A phenylalanine stood out on one helix of the target, a STAS/SEC14 domain-containing protein from Reyranella sp. CPCC 100927. Both helices of the starting 63-residue minibinder leaned on it.

Target sequence: MPIKWSVDHNARLVRVLATGAPTTADYAEMIAAIQAEGTVGYRSIIVSRGLSNVPAGDFAAWAETAAARANTAVSGGQIALVPSSDAGREIGAYFIKRLRGRRPCAVFDNVADALAWLGLPPDTPTDPD

Starting binder: NNYTKKEVAAAIIDFPTLIIMALYQSSAPKAEDEEEEEEFQEEILEIIEEAEEMIESMRRRAQ

Backbone model:
């Protein structure tokens, strides 16, 4: 499964681990599950390992799905993103800059800095169970 | 910025995940009217298109 998640209600944290190329259906399944758990106000940490050599989905189709769902905010918490490569960090930084603070998200090169930004202890587990 | 083909492939995977999570797990204050919300949605589409061009440029330059 190219994307895994868990919801930690004690820490009020959503964990996401991407280890492959999720399809549009994979993203839809994840979002529905997270919404069903009741995650309003939760912080999120998203870690990508980038282990796939071939994307599973079409980027254009994925981008249109993301745009169509831009209005469906389900959490008011901070979003920390930890991409798998410097190329991913460059693109993520561009996206964050273009958002101009209209969403509470940031990009990091390591989990420790992401946890610190989220205000979480450095030993907070980030792998989904 | 000259990345390997593997690094660019990873960015292709990273960016959709980043966008989806940023849009779904964050909230915006409720827009006071439909025009403000529509303008934000249109800007998101522009940002995605610009990111696609960045990725394509990285891919053309990749070793």
């Amino acid at each position: 499964m190219p994307i895994k998640w868990s919801v930690d209600h004690n820490a009020r944290l959503v964990r996401v681990l991407a280890t492959g190329a999720p399809t549009t259906a994979d993203y839809a399944e994840m979002i529905a599950a997270i919404q069903a758990e009741g995650t309003v106000g939760y912080r999120s940490i998203i870690v990508s390992r980038g282990l796939s050599n071939v994307p599973a989905g079409d980027f254009a189709a994925w981008a249109e799905t993301a745009a169509a769902r831009a209005n469906t905010a389900v959490s008011g918490g901070q979003i920390a993103l930890v991409p798998s490569s410097d190329a991913g960090r460059e693109i993520g930084a561009y996206f964050i800059k273009r958002l101009r603070g209209r969403r509470p998200c940031a990009v990091f090169d390591n989990v420790a800095d992401a946890l610190a930004w989220l205000g979480l202890p450095p030993d907070t587990p980030t792998d989904p169970d | 910025n000259n990345y390997t083909k593997k690094e660019v492939a990873a960015a292709i995977i990273d960016f959709p995940t980043l966008i989806i999570m940023a849009l779904y797990q964050s909230s915006a204050p409720k827009a006071e009217d439909e025009e403000e919300e529509e303008e934000f949605q249109e800007e998101i589409l522009e940002i995605i298109e610009e990111a696609e061009e960045m990725i394509e440029s990285m891919r053309r330059r990749a070793q």

That residue, target Phe95, belonged to a largely hydrophobic site that also offered a polar patch around Ser48 and Ser84 and a run of arginines from Arg98 to Arg103. Every structure and binding effect described here was predicted by computation, and none was measured. All mutations were made in the binder, each time on the best design so far, called the working design.

## Round 1

The first mutations were p.Asp14Glu, p.Met21Phe and p.Tyr24Met. Asp14 had hydrogen-bonded to target Ser48 and Ser84, Met21 had lain against target Val16, Met30 and Ile46, and Tyr24 against target Ile31 and Arg69.

The combination was predicted to be strongly advantageous and became the working design. Glu14 kept the hydrogen bonds and reached target Leu51, Phe21 kept its predecessor's partners, and Met24 met target Ile31 and Val74. A longer acid and a rigid ring may have filled the site better, although no mutation could be credited alone.

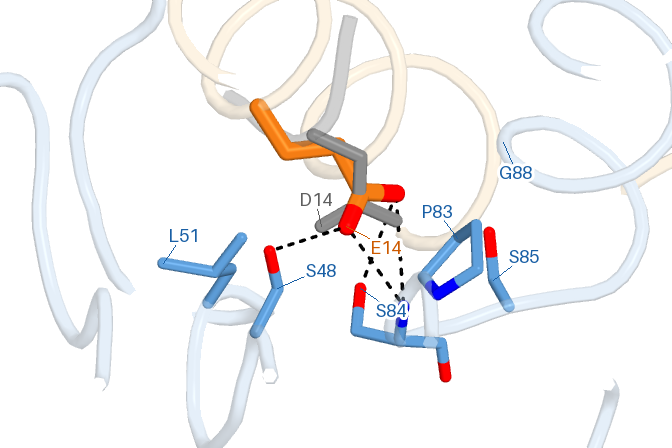
The p.Asp14Glu site, with the old side chain gray, the new one orange, and target residues including Ser48, Leu51 and Ser84 blue. Each close-up shows one of several predicted models, with close polar atoms joined by dashes; the text goes by what most predictions agree on, which may be fewer bonds.

## Round 2

Next came p.Glu14His, p.Ile47Leu and p.Met58Asn. Glu14 had bonded to the target serines, while on the second helix Ile47 had touched target Phe95 and Arg98, and Met58 target Glu90 and Ile91.

These were predicted to be severely damaging, and the binder could not be placed reliably. Histidine may have been a poor substitute for a carboxylate accepting hydrogen bonds, and asparagine offered less nonpolar surface than methionine.

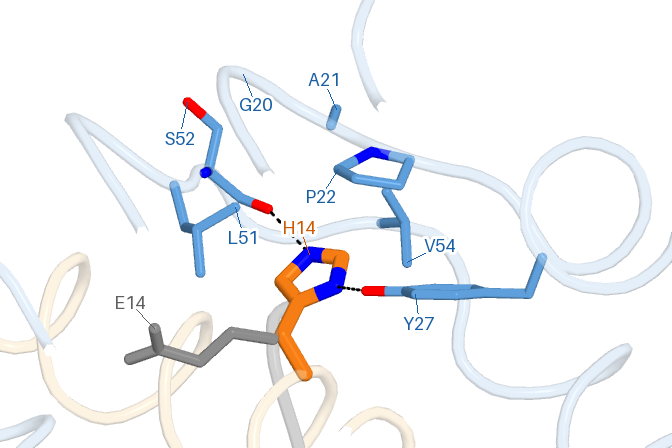
The p.Glu14His mutation, with target Tyr27, Leu51 and Ser52.

## Round 3

This round combined p.Leu23Lys, p.Ile48Thr and p.Glu52Asp. Leu23 had contacted target Ala70 and Phe95, its backbone bonding to Arg103. Ile48 had met target Ala67, and Glu52 target Phe59 and Ala60.

Heavy damage was predicted. Lys23 shifted to target Ala67, Thr48 and Asp52 touched target Ala60, and Asp52 sat close to target Asp58. Lost hydrophobic packing and repulsion between the acids were both plausible causes.

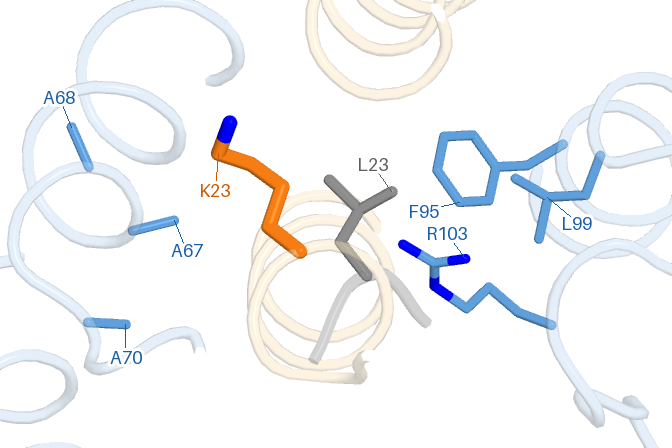
The p.Leu23Lys site, with target Ala67, Ala70 and Phe95.

## Round 4

Larger side chains arrived with p.Val8Met, p.Ile20Tyr and p.Phe40Trp. Val8 had only grazed target Ala87, Ile20 had rested on target Tyr27 and Ala66, and Phe40 on target Leu99, Arg102 and Arg103.

The set was predicted to be very damaging. No dependable complex emerged, so crowding by the bigger aromatics at positions 20 and 40 remained a conjecture.

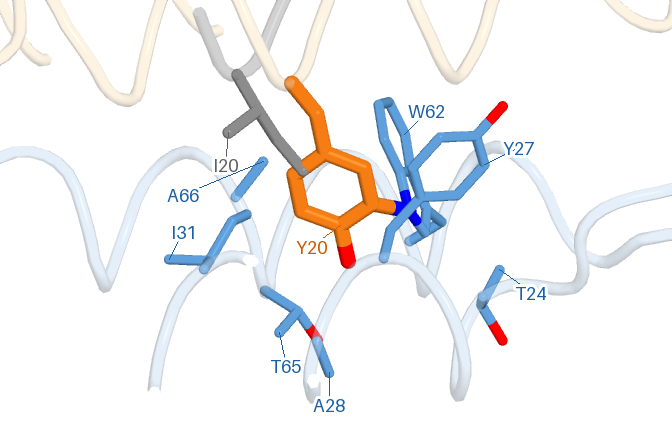
A view of p.Ile20Tyr with target Tyr27, Trp62 and Ala66.

## Round 5

The mutations were p.Tyr3Ser, p.Ala22Arg and p.Ile47Val. Tyr3, in the binder's opening loop, had covered target Asp86 and Ala87 and hydrogen-bonded to Glu90. Ala22 and Ile47 had both touched target Phe95, with Ile47 also reaching Arg98.

The predicted effect was severely damaging, leaving the binding arrangement uncertain. A long, charged arginine probably suited the surroundings of target Phe95 poorly, while the other substitutions removed packing surface.

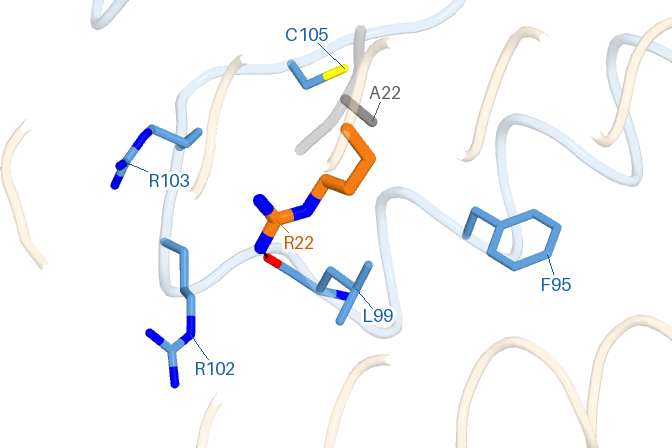
The p.Ala22Arg mutation, with target Phe95, Leu99, Arg102 and Arg103.

## Round 6

Here p.Pro16Met accompanied p.Gln25Tyr and p.Ala51Leu. Pro16 had sat against target Tyr27 and Trp62, Gln25 had bonded backbone to backbone with target Val74, and Ala51 had brushed target Phe59 and Ile91.

Together they were predicted to be damaging. Met16 touched target Phe59 and Trp62, Tyr25 reached target Ile31, Ile34 and Gln35 and bonded to Thr39, and Leu51 met target Tyr94 and Phe95. Binder Glu7 lost its backbone bond to target Ser85, but with so much new packing, the contacts did not readily explain the result.

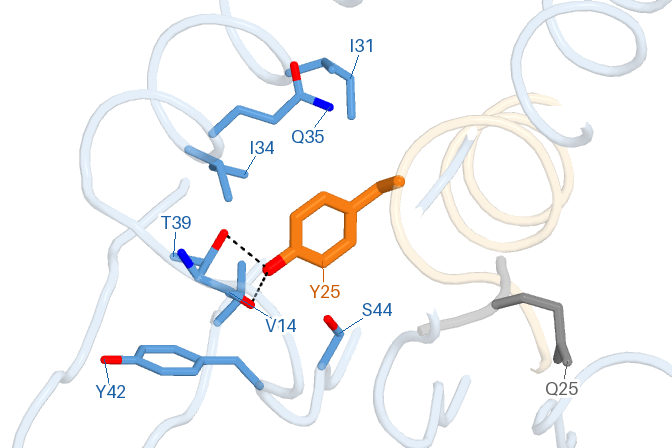
The p.Gln25Tyr site, with the old binder laid onto the new pose, beside target Ile31, Gln35 and Thr39.

## Round 7

The second helix received p.Phe40Tyr, p.Ile47Asp and p.Met54Ile. Phe40 had lain along target Leu99, Arg102 and Arg103, Ile47 along target Phe95 and Arg98, and Met54 along target Ile91 and Tyr94.

This was predicted to be highly damaging, with no trustworthy placement of the binder. Putting an aspartate against target Phe95 may have cost more in lost hydration than the nearby arginine could repay.

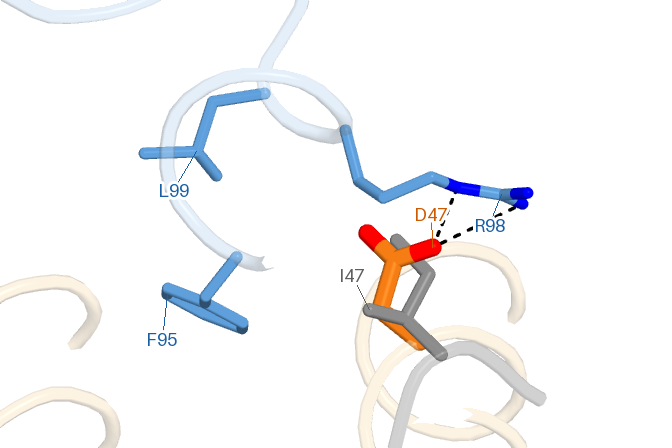
A view of p.Ile47Asp with target Phe95, Arg98 and Leu99.

## Round 8

This variant carried p.Lys6Phe, p.Glu43Gln and p.Ala51Tyr. Lys6 had touched target Ser52, Glu43 had formed salt bridges with target Arg98, Arg100 and Arg102, and Ala51 had skimmed target Phe59 and Ile91.

Severe damage was predicted, and the new contacts could not be established. Glutamine lacked the charge that complemented the arginines, and tyrosine may have been too bulky at position 51.

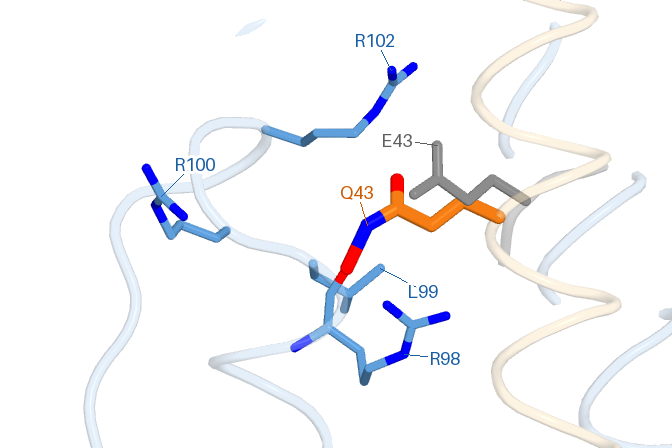
The p.Glu43Gln site, with target Arg98, Arg100 and Arg102.

## Round 9

The round brought together p.Phe15Tyr, p.Phe40Trp and p.Met54Thr. Phe15 had nestled among target Phe59, Ile91 and Phe95. Phe40 had met target Leu99, Arg102 and Arg103, and Met54 target Ile91 and Tyr94.

They were predicted to be strongly damaging and gave no settled complex. An added hydroxyl at position 15 could have lacked a partner among those nonpolar neighbours, though the other mutations might have mattered as much.

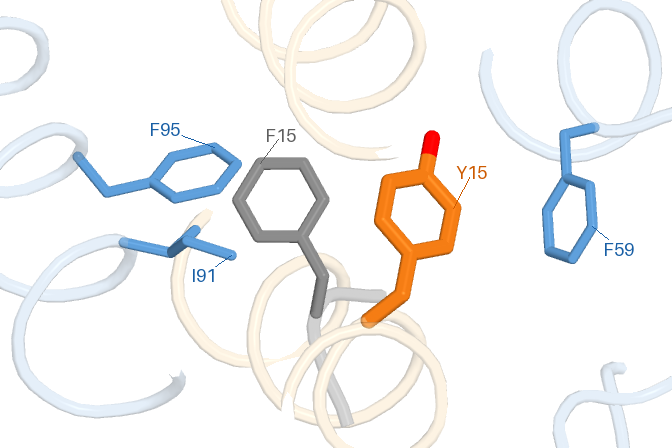
The p.Phe15Tyr mutation, with target Phe59, Ile91 and Phe95.

## Round 10

Hydrophobic residues were exchanged in p.Ile19Met, p.Ile20Val and p.Met54Trp. Ile19 had contacted target Ala63, Ala66 and Phe95, Ile20 target Tyr27 and Ala66, and Met54 target Ile91 and Tyr94.

The exchange was predicted to be very damaging. Met19 traded target Ala63 for Trp62, Val20 moved to target Ile31 and Trp62, and Trp54 added target Glu90. Binder Lys6, Glu7 and Ile13 lost contacts, suggesting that the new shapes disturbed the seating of the first helix.

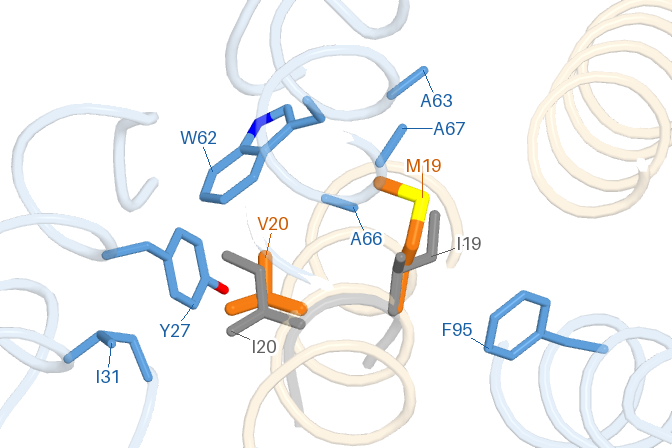
The p.Ile19Met and p.Ile20Val sites, with target Tyr27, Trp62, Ala66 and Phe95.

## Round 11

Next were p.Tyr3His, p.Phe21Thr and p.Ile44Leu. Tyr3 had engaged target Asp86, Ala87 and Glu90, and Phe21 target Val16, Met30 and Ile46. Ile44 had made only glancing contact with target Ala67, Phe95 and Leu99.

The predicted effect was damaging. His3 preserved the bond to target Glu90, but Thr21 reached only target Ile46, and Leu44 found no lasting partner. Threonine probably left the hydrophobic pocket underfilled.

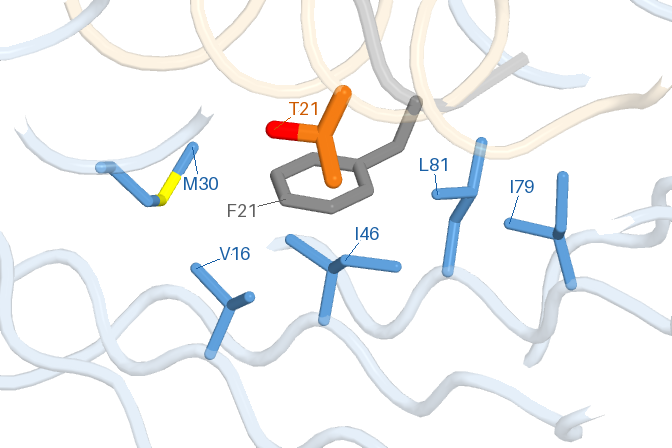
A view of p.Phe21Thr with target Val16, Met30 and Ile46.

## Round 12

This round introduced p.Glu14Ala, p.Ala22Met and p.Met58Val. Glu14 had bonded to target Ser48 and Ser84, Ala22 had touched target Phe95, and Met58 target Glu90 and Ile91.

The changes were predicted to be severely damaging, with the binder's position unresolved. Alanine could not supply the side-chain hydrogen bonds, and methionine may have been too long for position 22.

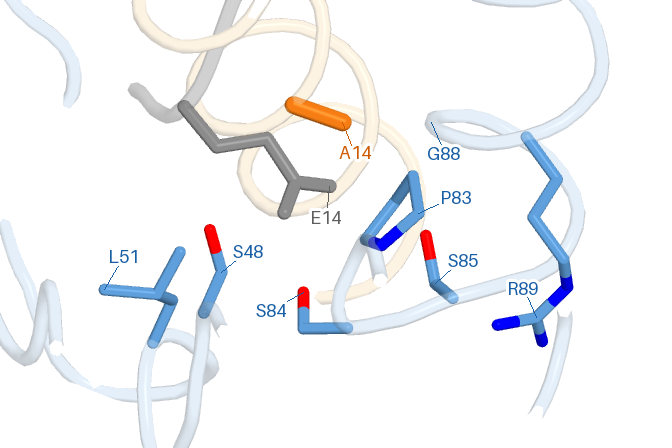
The p.Glu14Ala variant laid onto the earlier design's pose, with target Ser48, Pro83 and Ser84.

## Round 13

Three glutamates changed through p.Glu7Asn, p.Glu43Ala and p.Glu50Asp. Glu7 had bonded through its backbone to target Ser85, near the like-charged Asp86. Glu43 had paired with the target arginines, and Glu50 had engaged target Tyr94 and Arg98.

Heavy damage was predicted, without a credible binding geometry. Losing the charge at position 43 and shortening the reach at 50 may have outweighed any relief of repulsion at 7.

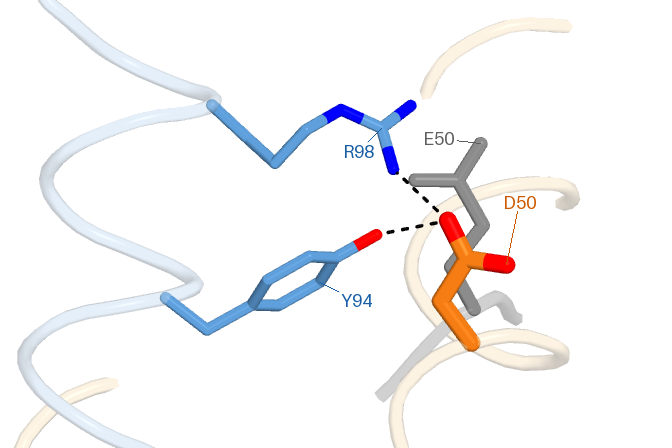
The p.Glu50Asp site, with target Tyr94 and Arg98.

## Round 14

The reversion p.Glu14Asp came with p.Glu7Lys and p.Glu52His. Glu14 had held target Ser48 and Ser84, Glu7 had met target Ser85, and Glu52 target Phe59 and Ala60.

This set was predicted to be highly damaging and yielded no interpretable interface. Aspartate had made the serine bonds in the starting binder, so its shorter reach seemed an incomplete explanation, and the other mutations may have contributed.

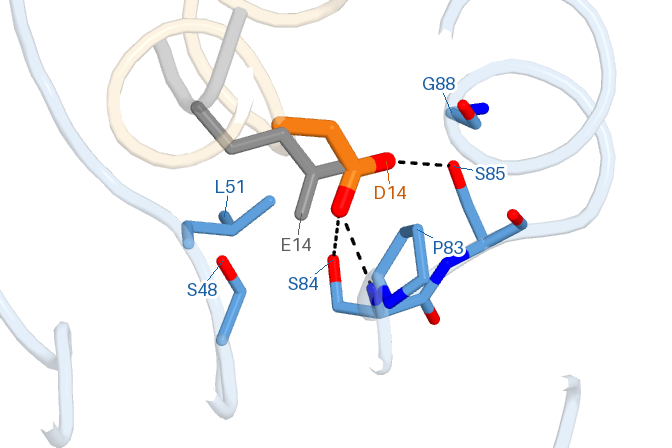
The p.Glu14Asp mutation, with target Ser48, Leu51 and Ser84.

## Round 15

The first helix received p.Pro16Ile, p.Ala22Val and p.Leu23Phe. Pro16 had touched target Tyr27 and Trp62, Ala22 target Phe95, and Leu23 target Ala70 and Phe95, with a backbone bond to Arg103.

The trio was predicted to be advantageous and was carried forward in the working design. Ile16 rested on target Tyr27, Val22 on target Phe95 and Phe23 on target Ala70. The gains appeared nearby, where binder Ile13, Thr17 and Leu18 picked up target Pro22, Ile46 and Phe95, respectively. Replacing proline may have regularized the helix. However, round 6 had also removed it and gained those same contacts, so they alone did not explain the benefit.

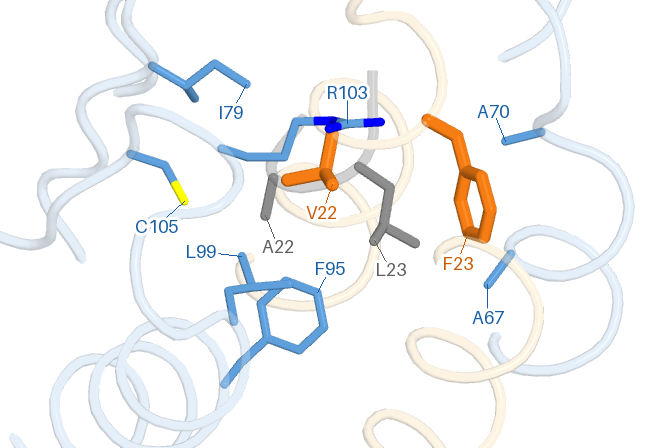
The p.Leu23Phe and p.Ala22Val sites, with target Ala70, Ile79 and Phe95.

## Round 16

The updated working design took p.Lys5Leu, p.Phe21Asn and p.Ile44Leu. Lys5 had lacked a regular partner. Phe21 had by now been surrounded by target Val14, Val16, Met30, Ile34, Ser44, Ile46 and Ile79, and binder Ile44 had touched target Phe95 and Leu99.

The mutations were predicted to be damaging. Leu5 remained unengaged, Asn21 kept only target Ile46 and Ile79, and Leu44 scarcely reached target Leu99. An underfilled pocket was again the likely cause, although p.Ile44Leu had accompanied both replacements of Phe21.

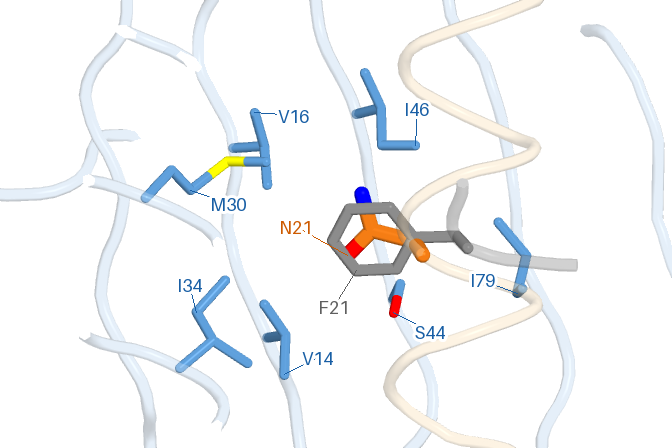
A view of p.Phe21Asn with target Val16, Met30, Ile46 and Ile79.

## Round 17

This variant combined p.Ala9Pro, p.Phe15Tyr and p.Glu50Lys. Ala9 had touched target Pro55, and Phe15 target Ile91 and Phe95. Glu50 had hydrogen-bonded to target Tyr94 and formed a salt bridge with Arg98.

The predicted damage was severe, and no reliable structure of the complex resulted. Each mutation was suspect: proline could distort the helix, tyrosine could bury a hydroxyl, and lysine could repel target Arg98.

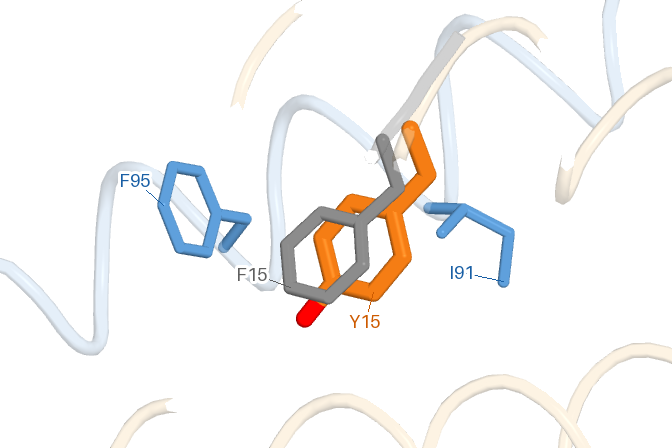
The p.Phe15Tyr site, with target Ile91 and Phe95.

## Round 18

The mutations were p.Tyr3Phe, p.Ala11Arg and p.Ile48Val. Tyr3 had covered target Asp86 and Ala87 and bonded to Glu90, Ala11 had faced target Ala87, and Ile48 had lightly brushed target Phe95.

They were predicted to be strongly damaging, leaving the binder's orientation in doubt. The close approach of two alanines probably left little room for arginine.

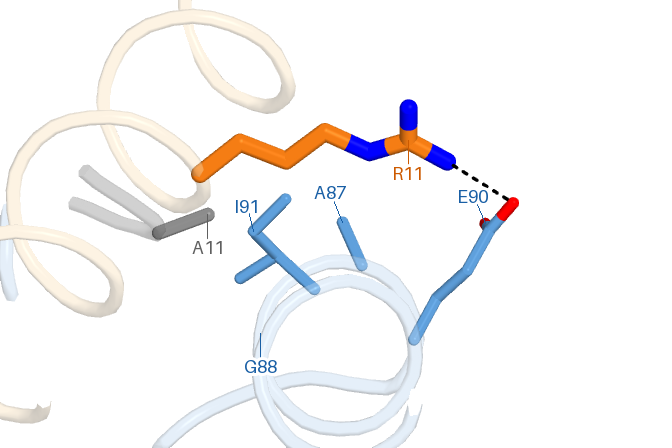
The p.Ala11Arg mutation, with target Ala87, Glu90 and Ile91.

## Round 19

Here p.Tyr3Phe joined p.Glu14Asn and p.Phe23Leu. Tyr3 had bonded to target Glu90 and Glu14 to target Ser48 and Ser84, while Phe23 had rested on target Ala70.

This was predicted to be damaging. Phe3 stayed on target Asp86 and Ala87 without the hydrogen bond, Asn14 held target Ser48 and Pro83 but lost Ser84, and Leu23 moved to target Ala66. The thinner hydrogen-bond network was a plausible cause.

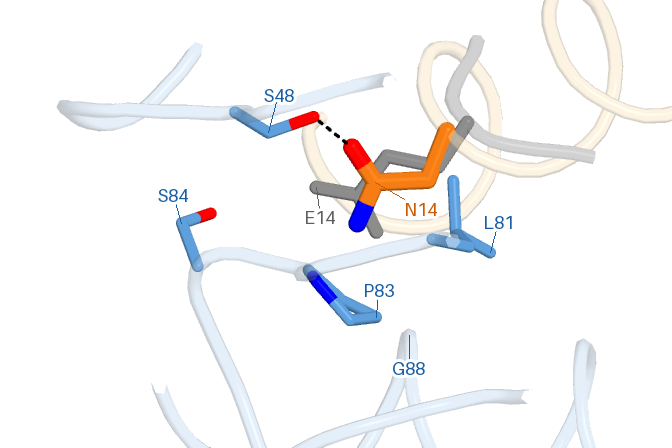
A view of p.Glu14Asn with target Ser48, Pro83 and Ser84.

## The resulting binder and the site's preferences

The best design overall came from round 15: NNYTKKEVAAAIIEFITLIIFVFMQSSAPKAEDEEEEEEFQEEILEIIEEAEEMIESMRRRAQ

It carried p.Asp14Glu, p.Met21Phe and p.Tyr24Met from round 1, plus p.Pro16Ile, p.Ala22Val and p.Leu23Phe. Together these were predicted to be strongly advantageous over the starting binder, and the interface was modelled with confidence.

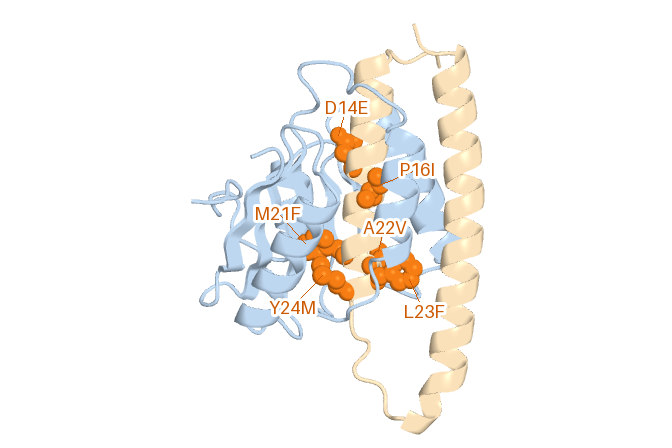
The whole final complex, with the target pale blue, the binder pale orange, and side chains that differ from the start as orange spheres.

Because mutations always came in groups, the preferences at single positions remained inferences. On the binder's first helix, the predictions favored a glutamate at 14 for target Ser48 and Ser84, and a large hydrophobic ring at 21 for the pocket around target Val16, Met30 and Ile46. They also favored a small residue at 11, phenylalanine at 15 against target Ile91 and Phe95, and the nonpolar series Ile16, Ile20, Val22, Phe23 and Met24.

On the second helix, the favored pattern placed Phe40, Ile44, Ile47, Met54 and Met58 along the target surface formed by Ile91, Tyr94, Phe95 and Leu99, with binder Glu43 and Glu50 pairing with the target's arginines. In the opening loop, binder Tyr3 supplied a hydrogen bond to target Glu90.

The predictions disfavored sets that put small polar residues at binder position 21, added a hydroxyl at 15, placed charges at 11, 22, 23 or 47, or replaced the glutamates at 14, 43 or 50. Even conservative swaps at 20, 40, 47 and 54 appeared only in sets predicted to be damaging, which suggested that side-chain shape mattered alongside hydrophobicity.